Design review of a nanobody against a Flavobacteriales DUF1428 domain-containing protein

Target sequence: MSSYIDAFLFPIAEEHLQEYQKVAEAVAAIWMEYGVQAYYEFVGDDLSLPGTKSFVEAAGLKENELVIFGWALFPSKDIREDANKKVPQDPRMSKLVGPLMQPESKVFDAGRMLFGGFKFLTGLTE

Starting nanobody: QVQLQESGGGLVEAGGSLRLSCLGSGLISTFFSVGWFRQAPGKEREFVASIDRNTGDTNYADSVKGRFTISRDNAKNTVYLQMSSLKPEDTAVYYCAGFRFLRGIVWGQGTQVTVSS

Predicted complex (target, then binder):
Amino acid sequence: MSSYIDAFLFPIAEEHLQEYQKVAEAVAAIWMEYGVQAYYEFVGDDLSLPGTKSFVEAAGLKENELVIFGWALFPSKDIREDANKKVPQDPRMSKLVGPLMQPESKVFDAGRMLFGGFKFLTGLTE
Amino acid sequence: QVQLQESGGGLVEAGGSLRLSCLGSGLISTFFSVGWFRQAPGKEREFVASIDRNTGDTNYADSVKGRFTISRDNAKNTVYLQMSSLKPEDTAVYYCAGFRFLRGIVWGQGTQVTVSS
Repeated sequence: MSSYIDAFLFPIAEEHLQEYQKVAEAVAAIWMEYGVQAYYEFVGDDLSLPGTKSFVEAAGLKENELVIFGWALFPSKDIREDANKKVPQDPRMSKLVGPLMQPESKVFDAGRMLFGGFKFLTGLTE
Repeated sequence: QVQLQESGGGLVEAGGSLRLSCLGSGLISTFFSVGWFRQAPGKEREFVASIDRNTGDTNYADSVKGRFTISRDNAKNTVYLQMSSLKPEDTAVYYCAGFRFLRGIVWGQGTQVTVSS
């Protein structure tokens, strides 16, 4: 079986970062219970390289916003499919993410979120 | 793949009622919440109402509170927007939206609601 990731990239207002981090930590733990092997989220820092299309541009970043980039690593696509069916139905998820999904919170802008699944190509781990 | 299809739009007189339906196909259970947005000509798309998939908690825009009710029938994979006491300013294309947290939003194609004075 080949590893599989779901990766995401989205802008977040700086004022929401700390609140988001607490939710993301709890969310990650739940995903691990459903078979995720590793879960990471990173805050953008050095996002402009001359000659490339930047993550700033890709995210449509506005003033006082940061880019979040993260992924969940699954042991296989089958496990990823099963987890994607079950995790949203876990009652803990609604309580954790519900406040962030309120329209007035403005944590998530649908038009600027990127998400996709990626099949394993190559990799090395220690 | 998850898809959303709206229905139930049409022409209605002011003070009238309509019920919009949003039918999901595929893995609609992957949504944390489902909502309705609307867009009038020349305006930005605005939030109308939402319902949490697991808790059933609802949220409404101030402009529709007391007139619109969102509900869900999980057995039919359908979310409804009951609109009452309609006003000409409610005229818009109404979009169903499914929220998957960090996996973005799934939009329907929209259904036209026209409220005549």

The site on this DUF1428 protein combined a hydrophobic patch with polar edges. From the binder's CDR3, Phe101 lay against target helices, Leu102 met a cluster of aromatic rings, and Arg103 paired with target Asp6. Binder Phe32, in CDR1, added nonpolar contact, while Asn54 and Asn59, in CDR2, supplied hydrogen bonds. Residues are numbered sequentially along each chain, without an antibody numbering scheme.

Nothing was measured: all structures and effects on binding were computed predictions. Each variant was made from the reference, meaning the best design up to that point.

1. Engineered into the starting design, the F101E mutation loosened predicted binding. Binder Phe101 had rested against target Val27, Val97, Leu100, Met101 and Phe108, and the variant could not be placed reliably on the target. Glutamate probably failed both by removing the ring and by bringing a charge among side chains that could not compensate for it.

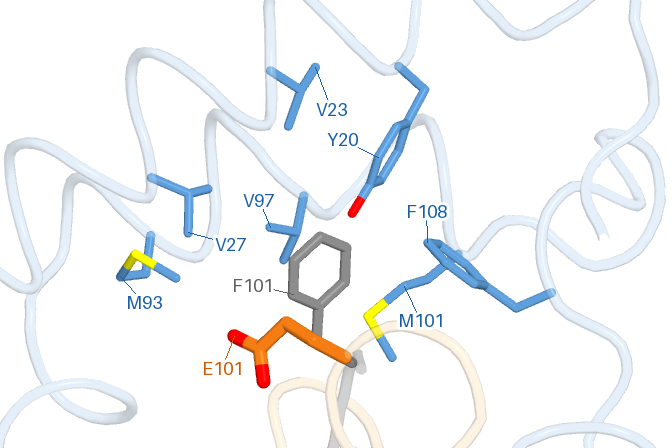
F101E overlaid on the reference pose, with the old side chain gray, the new one orange, and target residues including Val27, Val97 and Phe108 blue. Each close-up shows one of several predicted models, with close polar atoms joined by dashes; a bond that most other predictions lack is treated as absent in the text.

2. On the matter of F101V with R103I, modelled binding suffered. Binder Arg103 had formed a salt bridge with target Asp6, hydrogen-bonded to Asn84 and leaned on Phe115. Isoleucine can make neither polar interaction, and valine at 101 offers much less surface than phenylalanine. No dependable pose emerged, and either loss could have been responsible.

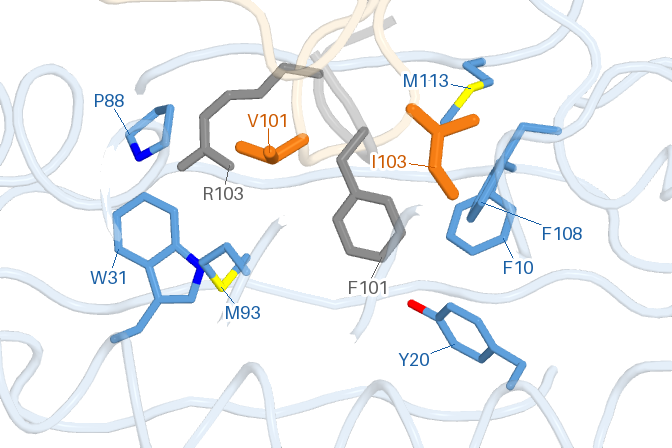
F101V and R103I overlaid on the reference pose, near target Tyr20, Trp31 and Phe108.

3. Where S33R and R103K were made, predicted affinity slipped. Binder Ser33 had only grazed target Met101. Lysine kept the charge at 103 but lacked the flat guanidinium group that may have let arginine engage target Asp6 and Asn84 together. With the pose uncertain and two mutations present, the cost could not be assigned to lysine alone.

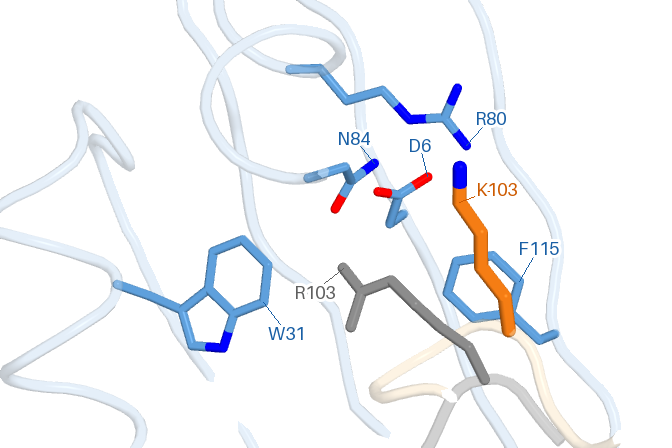
R103K overlaid on the reference pose, near target Asp6, Asn84 and Phe115.

4. Introduced together, N59H and R103T weakened computed binding. Binder Asn59 had hydrogen-bonded to target Gln102, and the variant's placement was too doubtful to show whether histidine could do likewise. Threonine, short and neutral, could not replace the salt bridge to target Asp6, a plausible but unisolated cause.

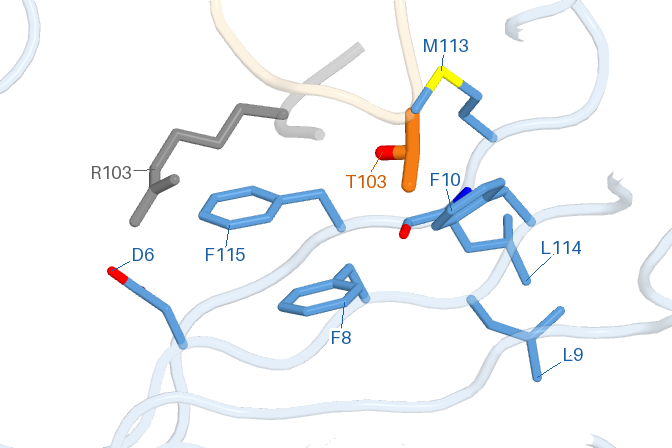
R103T overlaid on the reference pose, near target Asp6, Phe8 and Phe115.

5. With N54Y, predicted binding suffered. Binder Asn54 had hydrogen-bonded to target Ser94 and the backbone of Pro88. No convincing pose was found for the variant. A rigid aromatic ring was probably a poor substitute for a compact amide so close to the target's main chain.

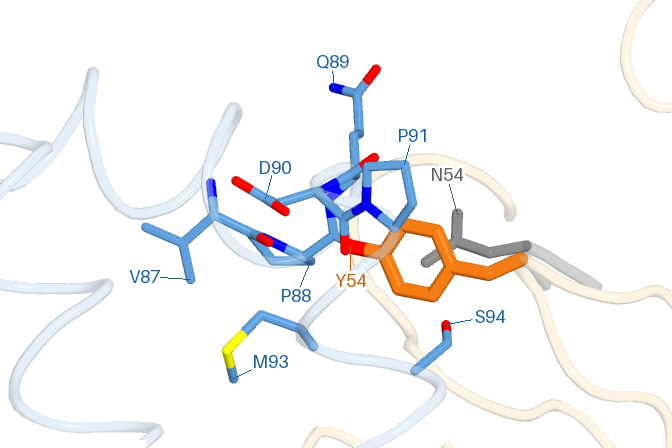
N54Y overlaid on the reference pose, near target Pro88, Asp90 and Ser94.

6. Where R100Y and F101Y were made, expected affinity fell. Binder Arg100 had made only glancing contact with target Met101, whereas Phe101 had occupied the hydrophobic patch. Tyrosine at 101 kept the ring but added a hydroxyl that may have lacked a partner there. The pose was unresolved, and R100Y may also have contributed.

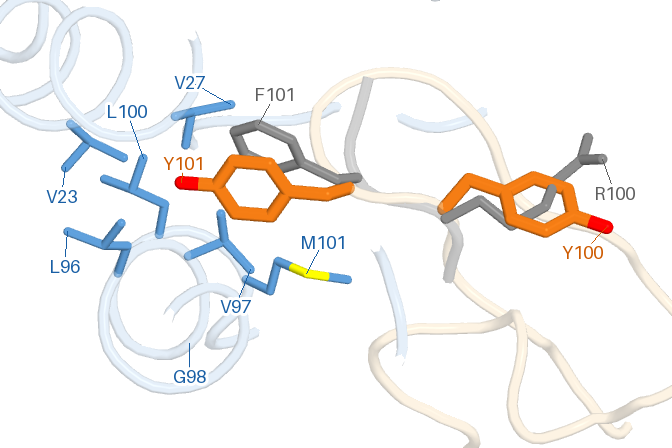
R100Y and F101Y overlaid on the reference pose, near target Val27, Val97 and Met101.

7. Engineered into the reference, still the starting design, I105A tightened predicted binding. Binder Ile105 had sat against target Ala110, which the new alanine only brushed. Reduced contact does not itself explain a gain, although a smaller side chain may have let CDR3 settle more comfortably. This variant became the reference.

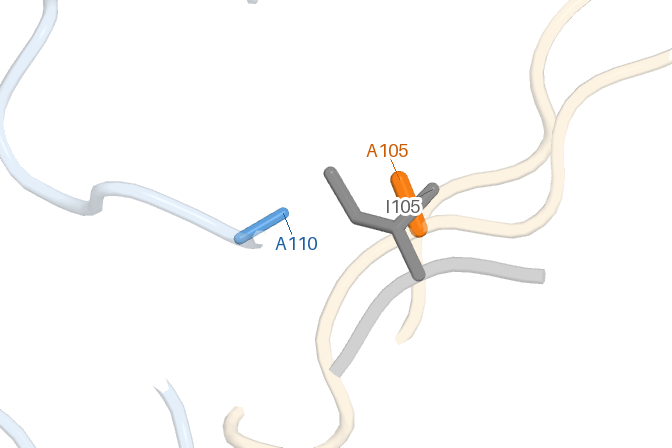
I105A beside target Ala110.

8. In the case of F32W with N59L, modelled binding suffered badly. Binder Phe32 had fitted against target Pro88, Met93 and Val97, where tryptophan may have been too bulky. Leucine at 59 also removed the amide that had bonded to target Gln102. The variant had no trustworthy pose, and the two effects could not be separated.

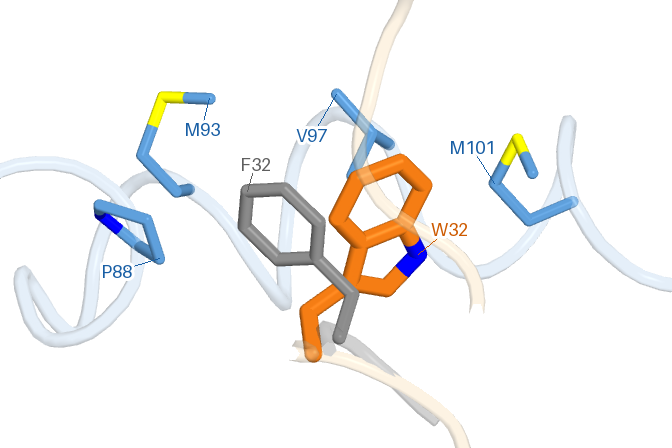
F32W among target Pro88, Met93, Val97 and Met101.

9. Where F32R and F99L were made, predicted affinity dropped steeply. Binder Phe99 had only skimmed target Met101 in the reference, while Phe32 had covered the nonpolar surface of target Pro88, Met93 and Val97. A charge on that surface seemed the likelier problem, but neither mutation was tried alone and the new contacts could not be established.

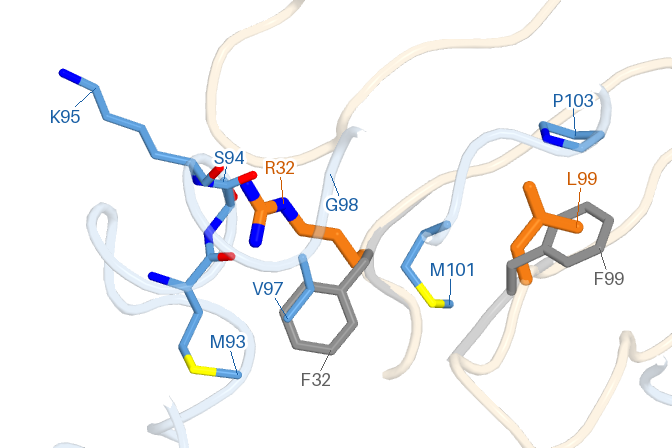
F32R and F99L overlaid on the reference pose, near target Met93, Val97 and Met101.

10. Built into the reference, D52S and R103E greatly loosened computed binding. Binder Asp52 had held no consistent contact, while Arg103 had retained its links to target Asp6, Asn84 and Phe115. No reliable complex was obtained. Reversing the charge probably turned attraction to Asp6 into repulsion, though an effect of D52S was not excluded.

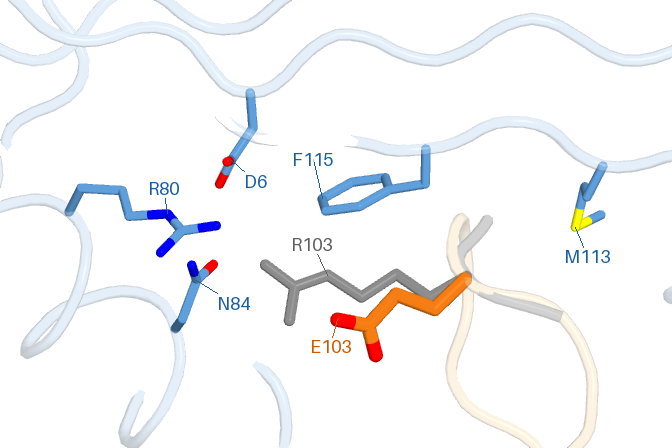
R103E overlaid on the reference pose, near target Asp6, Arg80 and Asn84.

11. On the matter of N54I with L102F, predicted binding suffered severely. Binder Leu102 had nestled among target Phe8, Phe10, Tyr20 and Phe108, a pocket that may not accept a larger, flatter side chain. Isoleucine at 54 also gave up the side-chain capacity to hydrogen-bond with target Ser94. Without a credible pose, both explanations remained open.

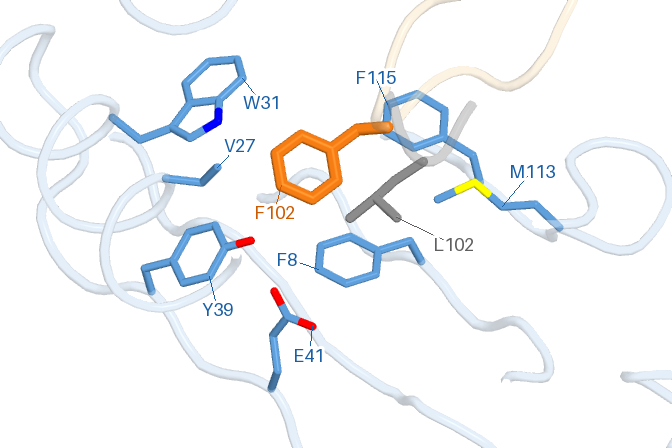
L102F with target Phe8, Trp31, Tyr39 and Phe115.

12. Where F32L and S33R were made, predicted affinity climbed. Binder Leu32 kept contact with target Pro88 and Met93 and exchanged Val97 for Met101. Binder Arg33 lightly reached target Met101 and Gln102, where serine had made no steady contact. A better nonpolar fit or the longer polar reach could have helped. S33R had also appeared in variant 3, which cast more suspicion on R103K there, although the backgrounds differed. Both mutations joined I105A in the reference.

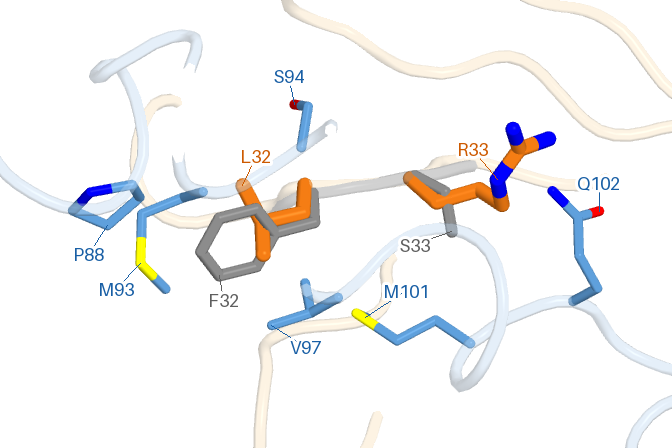
F32L and S33R with target Pro88, Met93, Met101 and Gln102.

13. Engineered into this new reference, N54Q left predicted binding about the same. Binder Asn54 had bonded to target Ser94 and the Pro88 backbone while resting on Gln89. Glutamine kept those bonds, lay against Ser94 and also bonded to the backbone of target Gln89 and Asp90. The cost of ordering and desolvating a longer side chain may have offset the additions. The reference was unchanged.

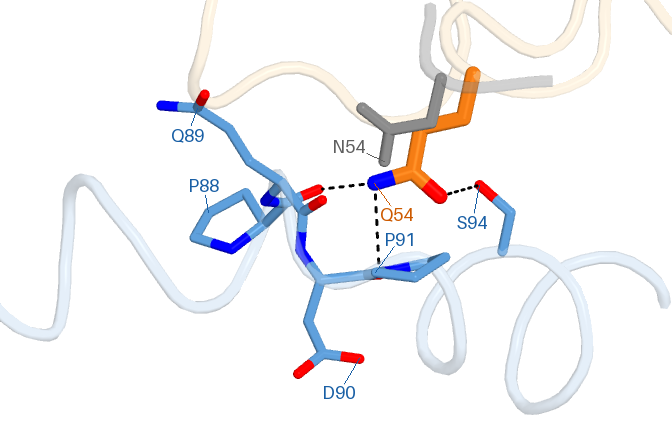
N54Q with target Pro88, Gln89, Asp90 and Ser94.

14. With S29F and F101W, modelled binding improved. Binder Trp101 retained target Val97, Met101 and Phe108, lost Val27, and added Tyr20, Val23, Met93 and Leu100. Binder Phe29 kept serine's contact with target Gln89 and picked up Lys85, which binder Leu27 relinquished. Both mutations offered broader, largely nonpolar surfaces, so either could have driven the gain. Both were carried forward.

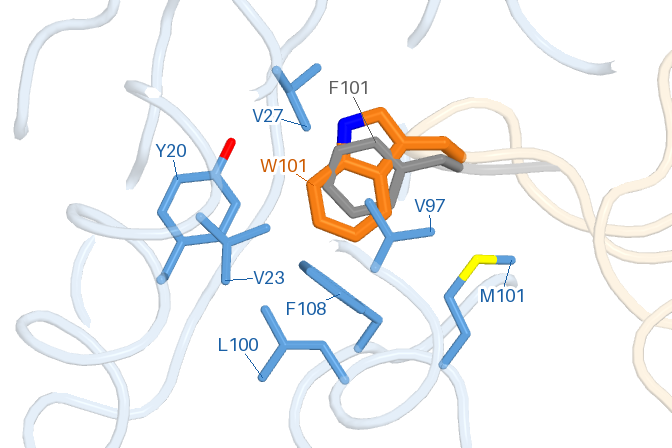
F101W among target Tyr20, Val23, Val97, Leu100 and Phe108.

15. Where T30Q and G104I were made, expected affinity fell sharply. Binder Thr30 had lightly touched target Asn84 and Pro88, and binder Gly104 had just reached target Ala110 and Met113. The variant's placement was uncertain, and such faint contacts did not explain so large a loss. Glycine may have allowed a loop shape or close approach that isoleucine prevented.

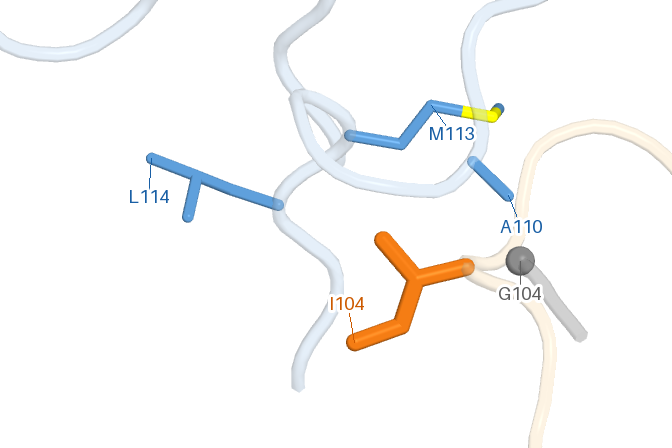
G104I near target Ala110, Met113 and Leu114.

16. Added to the reference, I28V and N54Q tightened predicted binding. Binder position 28 had no persistent target contact before or after. Binder Gln54 preserved the bonds to target Ser94 and the Pro88 backbone, added bonds to the backbone of Asp90 and Ser94, and pressed against Ser94. Binder Arg33 also settled against target Gln102. Since N54Q alone had been neutral in variant 13, the gain may have reflected an indirect effect of Val28 or the altered background. Both mutations were kept.

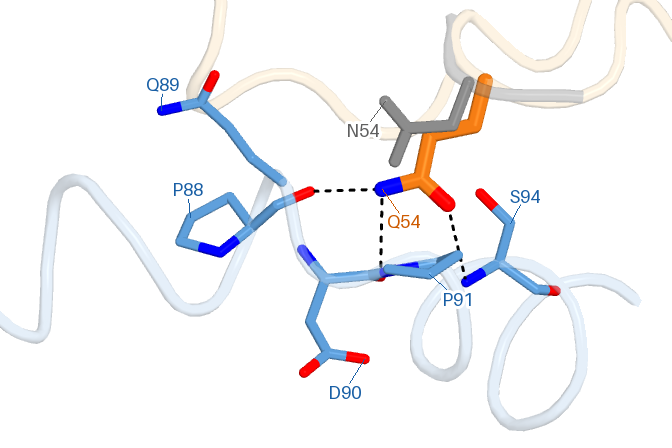
N54Q beside target Pro88, Asp90, Pro91 and Ser94.

17. As for T30R with L102W, computed binding suffered heavily. Binder Thr30 had rested on target Pro88, and binder Leu102 had remained among target Phe8, Phe10, Tyr20 and Phe108. No firm pose resulted. As in variant 11, an aromatic residue at 102 accompanied a large loss, suggesting limited room, but again a second mutation clouded the cause.

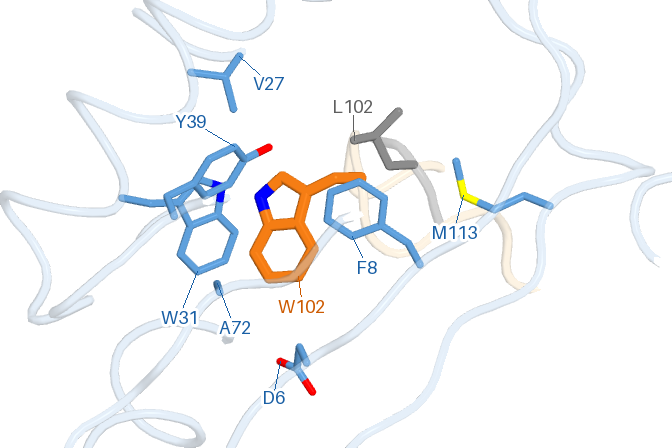
L102W with target Phe8, Val27, Trp31 and Tyr39.

18. Where D57F and G104S were made, predicted affinity plunged. Binder Asp57 had been in marginal contact with target Gln102, as had binder Gly104 with target Ala110 and Met113. Those contacts explained little, and the new ones could not be determined. Even serine may have disturbed a turn that depended on glycine, although D57F could equally have done harm.

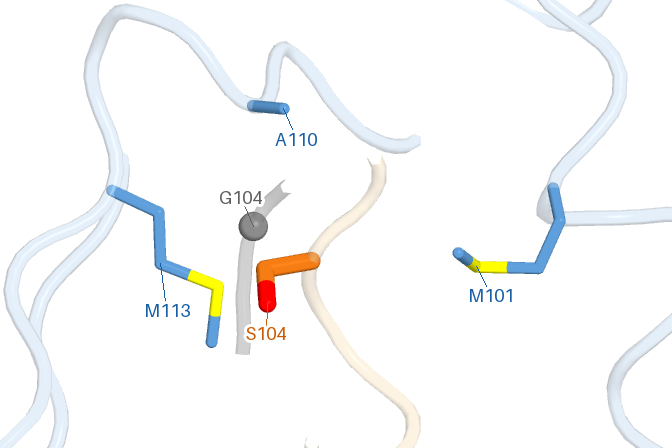
G104S near target Met101, Ala110 and Met113.

The best design overall was variant 16, carrying I28V, S29F, F32L, S33R, N54Q, F101W and I105A. Its predicted binding was far better than that of the starting nanobody, and its interface was modelled with confidence.

Final nanobody: QVQLQESGGGLVEAGGSLRLSCLGSGLVFTFLRVGWFRQAPGKEREFVASIDRQTGDTNYADSVKGRFTISRDNAKNTVYLQMSSLKPEDTAVYYCAGFRWLRGAVWGQGTQVTVSS

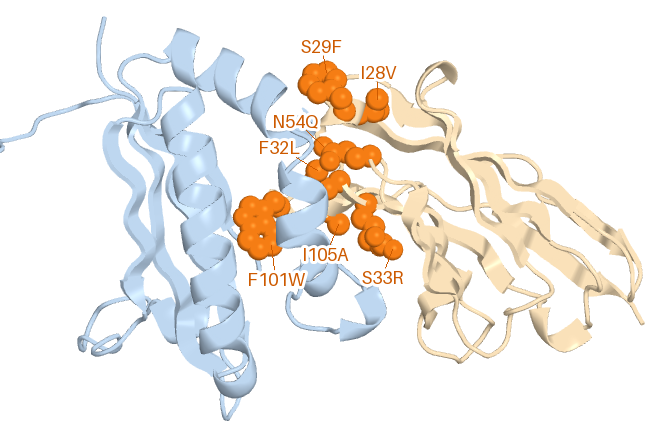
The whole final complex, with the target pale blue, the binder pale orange, and side chains that differ from the start as orange spheres.

For this target, the predictions favored an interface centered on binder positions 101 to 103. Position 101 suited a large, mostly nonpolar ring, with tryptophan reaching target Tyr20, Val23, Met93 and their hydrophobic neighbors. Position 102 suited leucine in the aromatic pocket. Position 103 suited arginine, which in the final model paired with target Asp6, bonded to Asn84 and lay against Trp31 and Phe115.

Around that core, the predictions favored alanine at binder position 105, the only improvement isolated by a single mutation. The favored combinations placed phenylalanine at 29 against target Lys85 and Gln89, leucine at 32 against target Pro88, Met93 and Met101, and an amide at 54 beside target Ser94 and the nearby backbone. Binder Arg33 and Asn59 bonded to target Gln102, while the framework's Phe37 and Phe47 supported target Pro103.

The predictions disfavored glutamate at binder position 101 and tyrosine at 54 directly. On the weaker evidence of paired mutations, they also argued against valine or tyrosine at 101, aromatic residues at 102, tryptophan or arginine at 32, and replacing Asn59, Gly104 or Arg103, the last even with lysine.